User: My target is 6-carboxy-5,6,7,8-tetrahydropterin synthase from Desulfovibrionaceae, possibly one domain of it, and my binder is a nanobody. Where do they meet?

Target: MPPIYTIAVAGDFSAAHRLPGHPGPCAAMHGHNFQVTAEICADSLINGMVADFLDVRTAMDAIFADLDHACLNDVPALDPPTAEVLAGYILSRLKARLDDGRVRVTAVTVVESRGLAATCREA

Starting nanobody: QVQLVESGGGLVQAGGSLRLSCAASGSISNALLMGWYRQAPGKQRELVAAIDTAGITEYADSVKGRFTISRDNAKNTVYLQMNSLKPGDTAVYYCNLYQVLRGLLYSYWGQGTQVTVSS

Modelled complex:
């Protein structure tokens, strides 16, 4: 069985959201810097890499551009706009842009400011 | 499990048009992203176009302005309108769907439909 090489590539964006059905402060609009980490794997390396870091960052930045400075409640694909839903959405978009016969994006982790982390993984 | 069946492929002369359809066996209203990919012999599968639940689209640079993706949730179908076809568009075209169930991202793929563009 060949070795699996995995890299983690991080980025962030800023957006606001609210969870109106949630008790307490989460019902009000809050701004966060969302930290996003993508895990990417391959069973072989090209030029010693799983994937070129700039290609991965370009894909992440393109996705973040659709979300940055938005109220996530106004992004219909993010209903409800929780970290869990956001992780799944970003994972699907990254897989569309980056997956090929060798490289797979396997997980996305989203961290809201100060510690709530949610991960969506491929099945 | 969602099954995807592509149709609409075939042989066409350069400059022609084709419309591909991808019928899903279940509702696509909760699919996060649906898309079309293509693979020519000896090459890696590549994204052609994708569309999310809000109708936001993404296209490969090589097809921008010539191809249009759309989705019809009522018919559980995604379309790819391909205009101004070039011999370099020759490939097997695959439909794909991503959805989240129980915290995991599932991907579903069709078996593909051949598109051949003659010069």
């Amino acid at each position: 069985m060949p070795p699996i090489y995995t890299i983690a590539v991080a980025g962030d964006f800023s957006a606001a959201h609210r969870l109106p059905g949630h008790p307490g402060p989460c019902a009000a609009m809050h701004g966060h810097n969302f930290q996003v980490t993508a895990e990417i794997c391959a069973d072989s390396l090209i030029n010693g890499m799983v994937a070129d870091f700039l290609d991965v960052r370009t894909a992440m930045d393109a996705i973040f551009a659709d979300l940055d400075h938005a109220c996530l409640n106004d992004v219909p694909a993010l209903d409800p706009p929780t970290a869990e839903v956001l992780a799944g959405y970003i994972l699907s978009r990254l897989k569309a842009r980056l997956d090929d016969g060798r490289v797979r994006v396997t997980a996305v982790t989203v961290v809201e400011s100060r510690g709530l982390a949610a991960t969506c993984r491929e099945a | 499990q969602v099954q995807l069946v592509e149709s609409g492929g075939g042989l066409v002369q350069a400059g022609g048009s084709l419309r591909l359809s991808c019928a899903a066996s279940g509702s696509i209203s909760n699919a996060l992203l649906m898309g079309w990919y293509r693979q020519a012999p000896g090459k890696q599968r590549e994204l052609v176009a994708a569309i999310d639940t809000a109708g936001i689209t993404e296209y490969a640079d090589s097809v921008k302005g010539r191809f249009t993706i759309s989705r019809d949730n009522a018919k559980n179908t995604v379309y790819l309108q391909m205009n101004s076809l070039k011999p370099g568009d020759t490939a097997v075209y695959y439909c794909n769907l991503y959805q989240v169930l129980r915290g995991l991202l599932y991907s579903y793929w069709g078996q593909g439909t051949q598109v051949t563009v003659s010069s």

Reply: The site centers on the target's helix from Gly88 to Arg97, nearby loops, and the chain's end from Cys120 to Ala123. Numbering is sequential along each chain, not an antibody scheme. All structures and binding outcomes here are computed, not measured. Each step is compared with the reference, the best design so far.

User: The binder's Glu58, in CDR2, forms salt bridges with the target's Arg93 and Arg97. Does the binder attach better after E58G?

Reply: No, it is predicted to attach far less well, and no reliable bound arrangement emerges. Glycine removes the negative charge facing two arginines, probably costing an anchor.

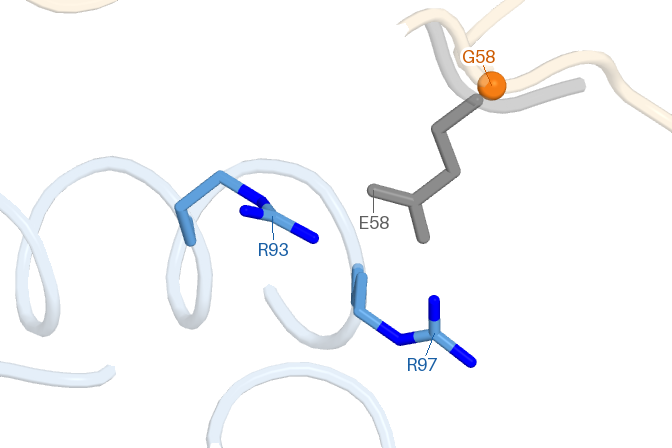
E58G beside Arg93 and Arg97, with the old side chain gray, the new residue orange and target residues blue. Only one of the repeated predictions is pictured each time, with dashes for its possible hydrogen bonds; some don't hold up in repeat predictions, and the text doesn't count them.

User: Leu104, in the binder's CDR3, rests against the target's Arg121 and Ala123. Suppose I introduce L104V: what happens to binding?

Reply: Predicted binding stays put, so the reference keeps leucine. The shorter valine retains only Ala123, suggesting that side-chain packing on Arg121 matters little.

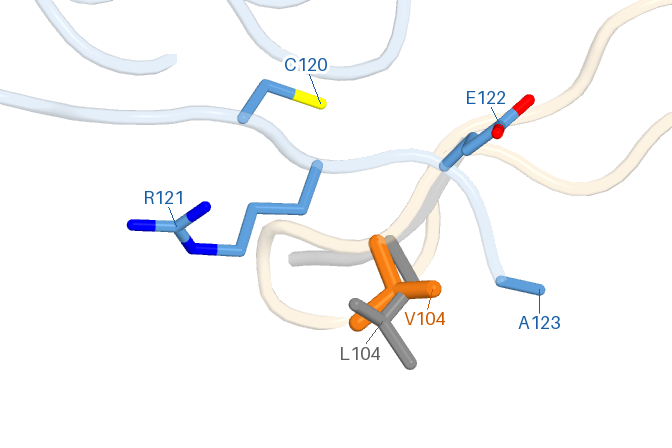
L104V with the target's Cys120 through Ala123.

User: Back to the binder's Glu58, paired with the target's Arg93 and Arg97. What happens in the E58D variant?

Reply: Binding likely goes up, and E58D enters the reference. Aspartate keeps both salt bridges, though it packs less on Arg97. Being one carbon shorter, it may hold the same charge in place with less flexibility to lose.

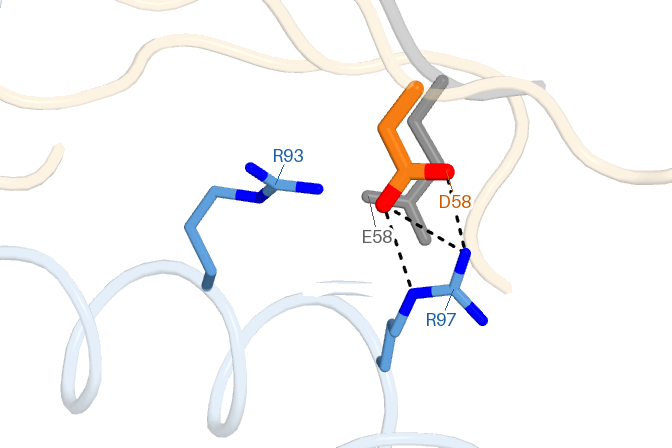
E58D with the target's Arg93 and Arg97.

User: The binder's Gly103, in CDR3, only grazes the target's Cys120 and Arg121. Good or bad for binding: G103W?

Reply: Bad, by prediction, so glycine stays. Trp103 gains a backbone hydrogen bond with the target's Arg121, and the binder's Val100 reaches Cys120. Those gains don't explain the decline; perhaps the loop needs glycine's flexibility or small size.

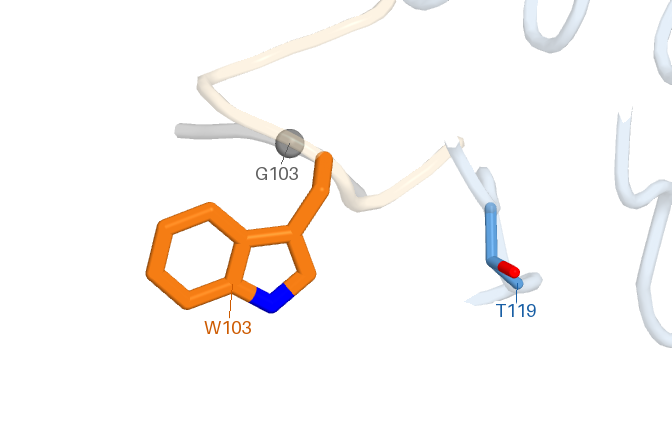
G103W near the target's Thr119.

User: Does the binder attach better with G103K, replacing that same lightly touching glycine?

Reply: No, predicted attachment is far weaker. The same backbone bond appears, the binder's Val100 meets the target's Gly88 and Cys120, and its Gln44 meets Asp100, while its Leu32 leaves Ser92. Two unlike side chains both do harm, which suggests glycine itself matters.

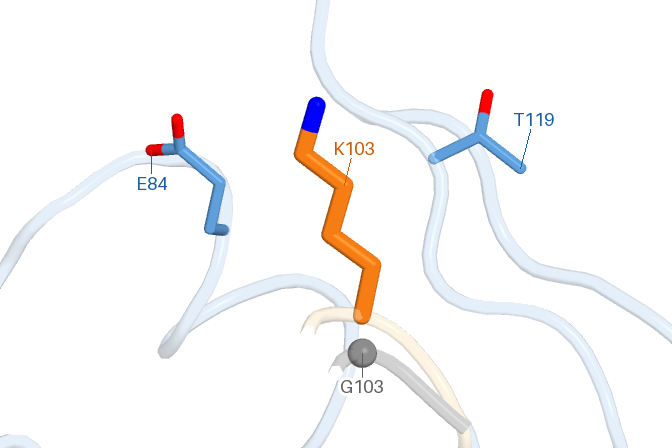
G103K near the target's Glu84 and Thr119.

User: Tyr106, in the binder's CDR3, lies against the target's Ala123. What happens if I introduce Y106L?

Reply: Predicted binding decreases. Leucine hardly reaches Ala123, and the binder's Leu104 slips off the target's Arg121, although Gly103 gains a backbone bond there. The broad ring probably covers the target's chain end better, and the reference keeps it.

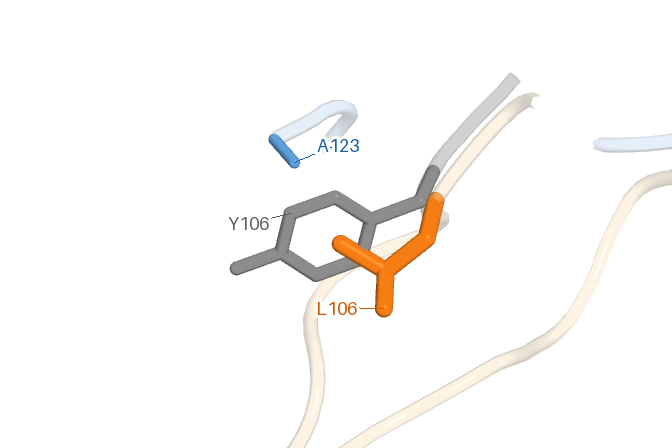
Y106L with the target's Ala123.

User: The binder's Ala31, in CDR1, has no lasting target contact, and Thr53, in CDR2, brushes the target's Pro76 and Ala77. What happens with A31N and T53V together?

Reply: Binding likely goes up, and both join the reference. Val53 settles on Ala77, Asn31 still makes no steady contact, and the binder's Leu32 leaves the target's Gly88. Trading a hydroxyl for a methyl plausibly suits this nonpolar loop, but this step cannot credit either edit alone.

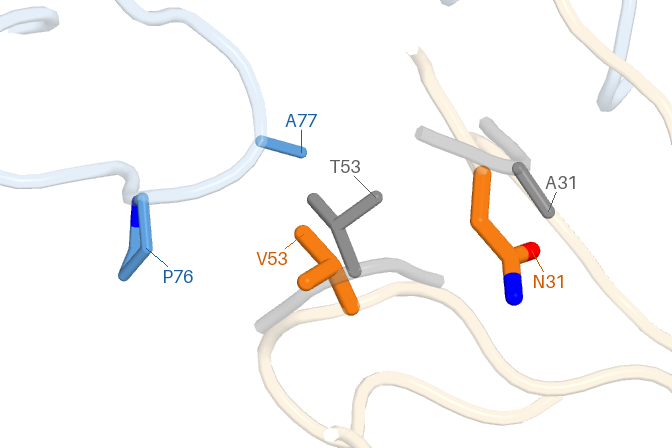
T53V and A31N, with the target's Pro76 and Ala77.

User: Next door, the binder's Ala54 sits against the target's Pro76. Good or bad: A54G?

Reply: Good, as modelled, and it carries forward. Gly54 only skims Pro76, and the binder's Leu32 loses the target's Ser92, so the contacts don't explain the gain. Glycine may let the CDR2 turn relax.

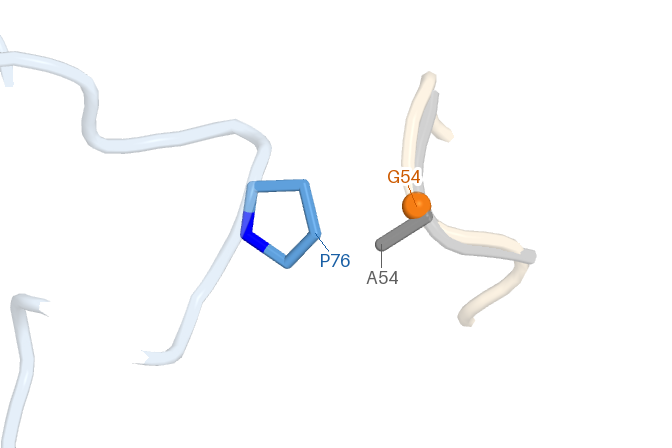
A54G with the target's Pro76.

User: Leu105, in the binder's CDR3, nestles against the target's Leu91, Ser92 and Lys95, while its backbone hydrogen-bonds to those of Arg121 and Ala123. Is attachment better after L105N?

Reply: No, it is predicted to be far weaker. Asparagine keeps the backbone bonds and the Leu91 contact, and hydrogen-bonds to Ser92, but loses the packing on Ser92 and Lys95. One polar bond apparently cannot replace leucine's hydrophobic fit.

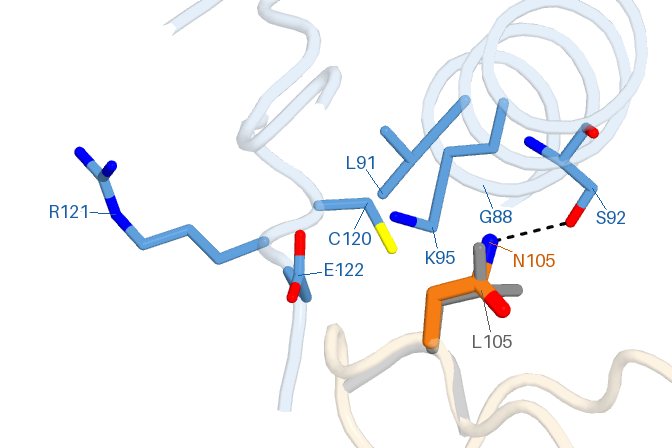
L105N amid target residues including Leu91, Ser92, Lys95 and Arg121.

User: In the binder's CDR2, Asp52 hydrogen-bonds to and leans on the target's Tyr89, while Gly54 skims Pro76. Suppose I introduce D52L and G54L together?

Reply: Predicted binding decreases sharply, with no dependable placement of the binder, so neither is kept. Leu52 cannot make that side-chain hydrogen bond, and Leu54 may crowd the turn, but this step doesn't separate the effects.

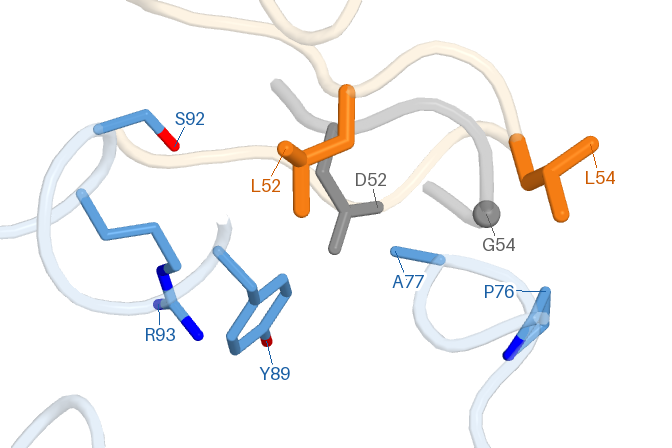
D52L and G54L near the target's Pro76, Ala77, Tyr89, Ser92 and Arg93.

User: The binder's Leu104 still contacts the target's Arg121 and Ala123. What happens in the L104R variant?

Reply: Binding likely stays put, and the reference is unchanged. Arginine keeps both contacts and adds a hydrogen bond to the backbone of the target's Glu122. With valine also tolerated, this position is probably fairly exposed, where water competes for such bonds.

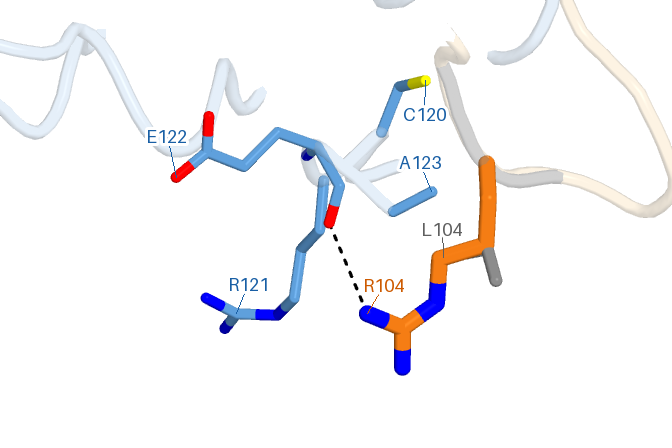
L104R with the target's Cys120 through Ala123.

User: The binder's Tyr98, in CDR3, lies on the target's Ser92 and Lys95. Leu105 shares those, touches Leu91 and bonds to the backbone of Arg121 and Ala123. Good or bad: Y98F with L105F?

Reply: Very bad, by prediction. Both rings keep the old packing, with Phe98 adding the target's Ala96 and Phe105 adding Cys120, but position 105 loses both backbone bonds. The binder's Leu104 loses its contacts and Leu32 leaves Tyr89, while Asp52 gains Ala77. A bulkier residue at 105 may pry the backbones apart, though this pair alone cannot assign blame.

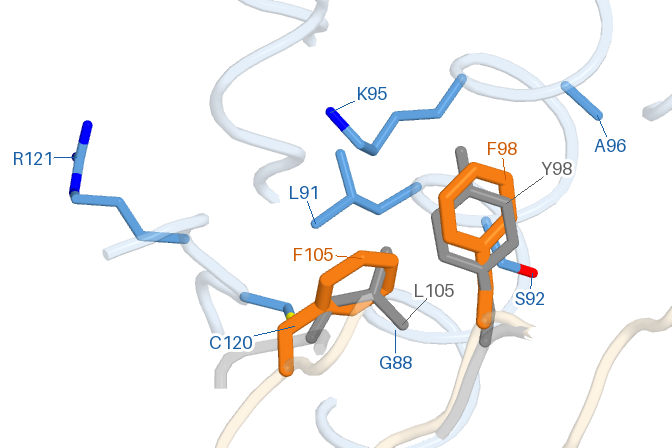
L105F and Y98F amid target residues including Leu91, Ser92, Lys95, Ala96 and Cys120.

User: Does the binder attach better with D52L alone, replacing the aspartate bonded to the target's Tyr89?

Reply: No, it is predicted to attach less well. Leucine lies against the target's Tyr89 and Arg93, but the hydrogen bond is gone. The binder's Leu32 also loses Tyr89, and its Gln44 loses a bond to the backbone of Gly101. A polar partner seems to suit Tyr89, so aspartate stays. The drop is smaller than with both leucines, suggesting that G54L adds harm.

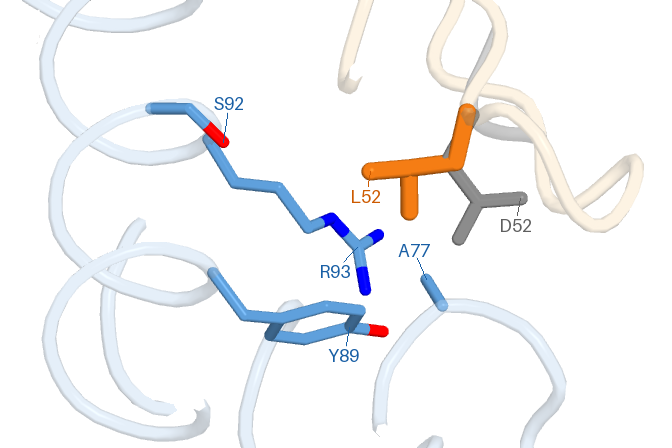
D52L with the target's Ala77, Tyr89, Ser92 and Arg93.

User: Val100, in the binder's CDR3, makes only glancing contact with the target's Gly88. What happens if I introduce V100Q?

Reply: Predicted binding stays put, so valine remains. Glutamine hydrogen-bonds to the backbone of the target's Glu84 and touches Cys120, while the binder's Leu105 loses Lys95. Gains and losses may cancel.

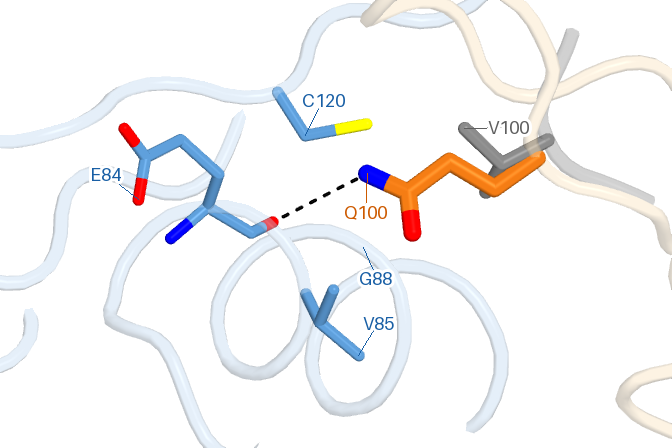
V100Q with the target's Glu84, Val85, Gly88 and Cys120.

User: The binder's Tyr98 rests on the target's Ser92 and Lys95. What happens with Y98F alone?

Reply: Binding likely stays put, and the reference keeps tyrosine. Phenylalanine holds both contacts, while the binder's Asp52 gains the target's Ala77 and Leu105 loses Lys95. The hydroxyl looks dispensable, which points to L105F as the main cause of the earlier pair's decline.

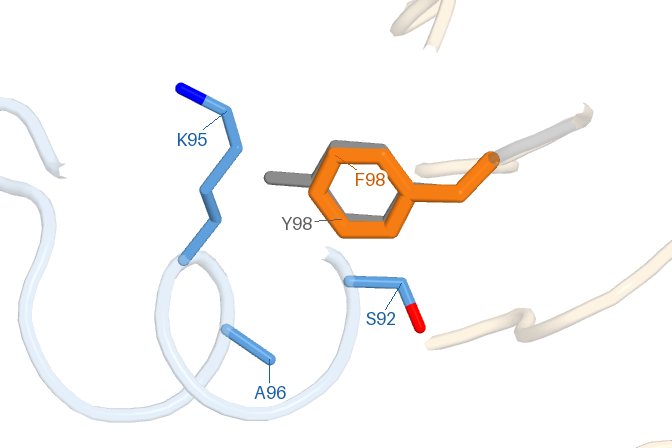
Y98F with the target's Ser92, Lys95 and Ala96.

User: Which design is best overall?

Reply: The one carrying A31N, T53V, A54G and E58D. It is predicted to bind far better than the start, with a confidently modelled interface.

Final nanobody: QVQLVESGGGLVQAGGSLRLSCAASGSISNNLLMGWYRQAPGKQRELVAAIDVGGITDYADSVKGRFTISRDNAKNTVYLQMNSLKPGDTAVYYCNLYQVLRGLLYSYWGQGTQVTVSS

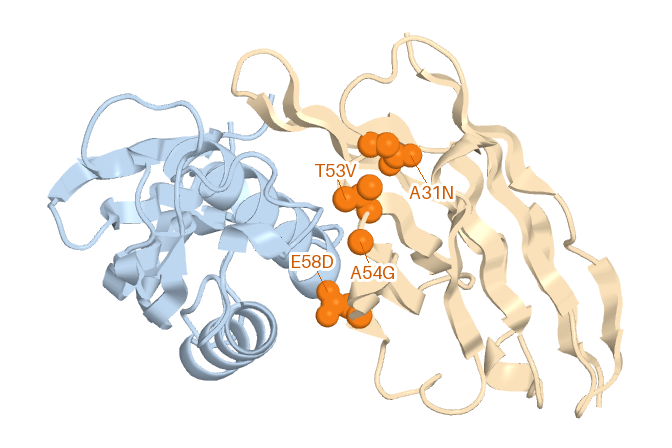
The final complex, target pale blue and binder pale orange, with side chains that differ from the start as orange spheres.

User: What does this target want from a binder?

Reply: In CDR2, the predictions favor an acid at 58, aspartate over glutamate, facing the target's Arg93 and Arg97, and Asp52 bonding to Tyr89. Beside the target's Pro76 and Ala77, they favor glycine at 54 and valine at 53, the latter tested only with Asn31.

In CDR3, they favor Leu105, fitting against the target's helix while its backbone pairs with the chain's end, supported by Gly103 and Tyr106. Either tyrosine or phenylalanine serves at 98, and positions 100 and 104 tolerate the replacements tried.

The binder's Leu32, Leu33, Tyr37 and Leu47 also line the helix, with Gln44 at the target's Gly101 and Ile56 at Asp66, though no step edits them.

The predictions argue against removing the acids at 52 or 58, putting large side chains at 103 or probably 54, swapping Tyr106 for leucine, and making 105 polar or, most likely, bulkier. Extra contacts alone are a poor guide to predicted binding here.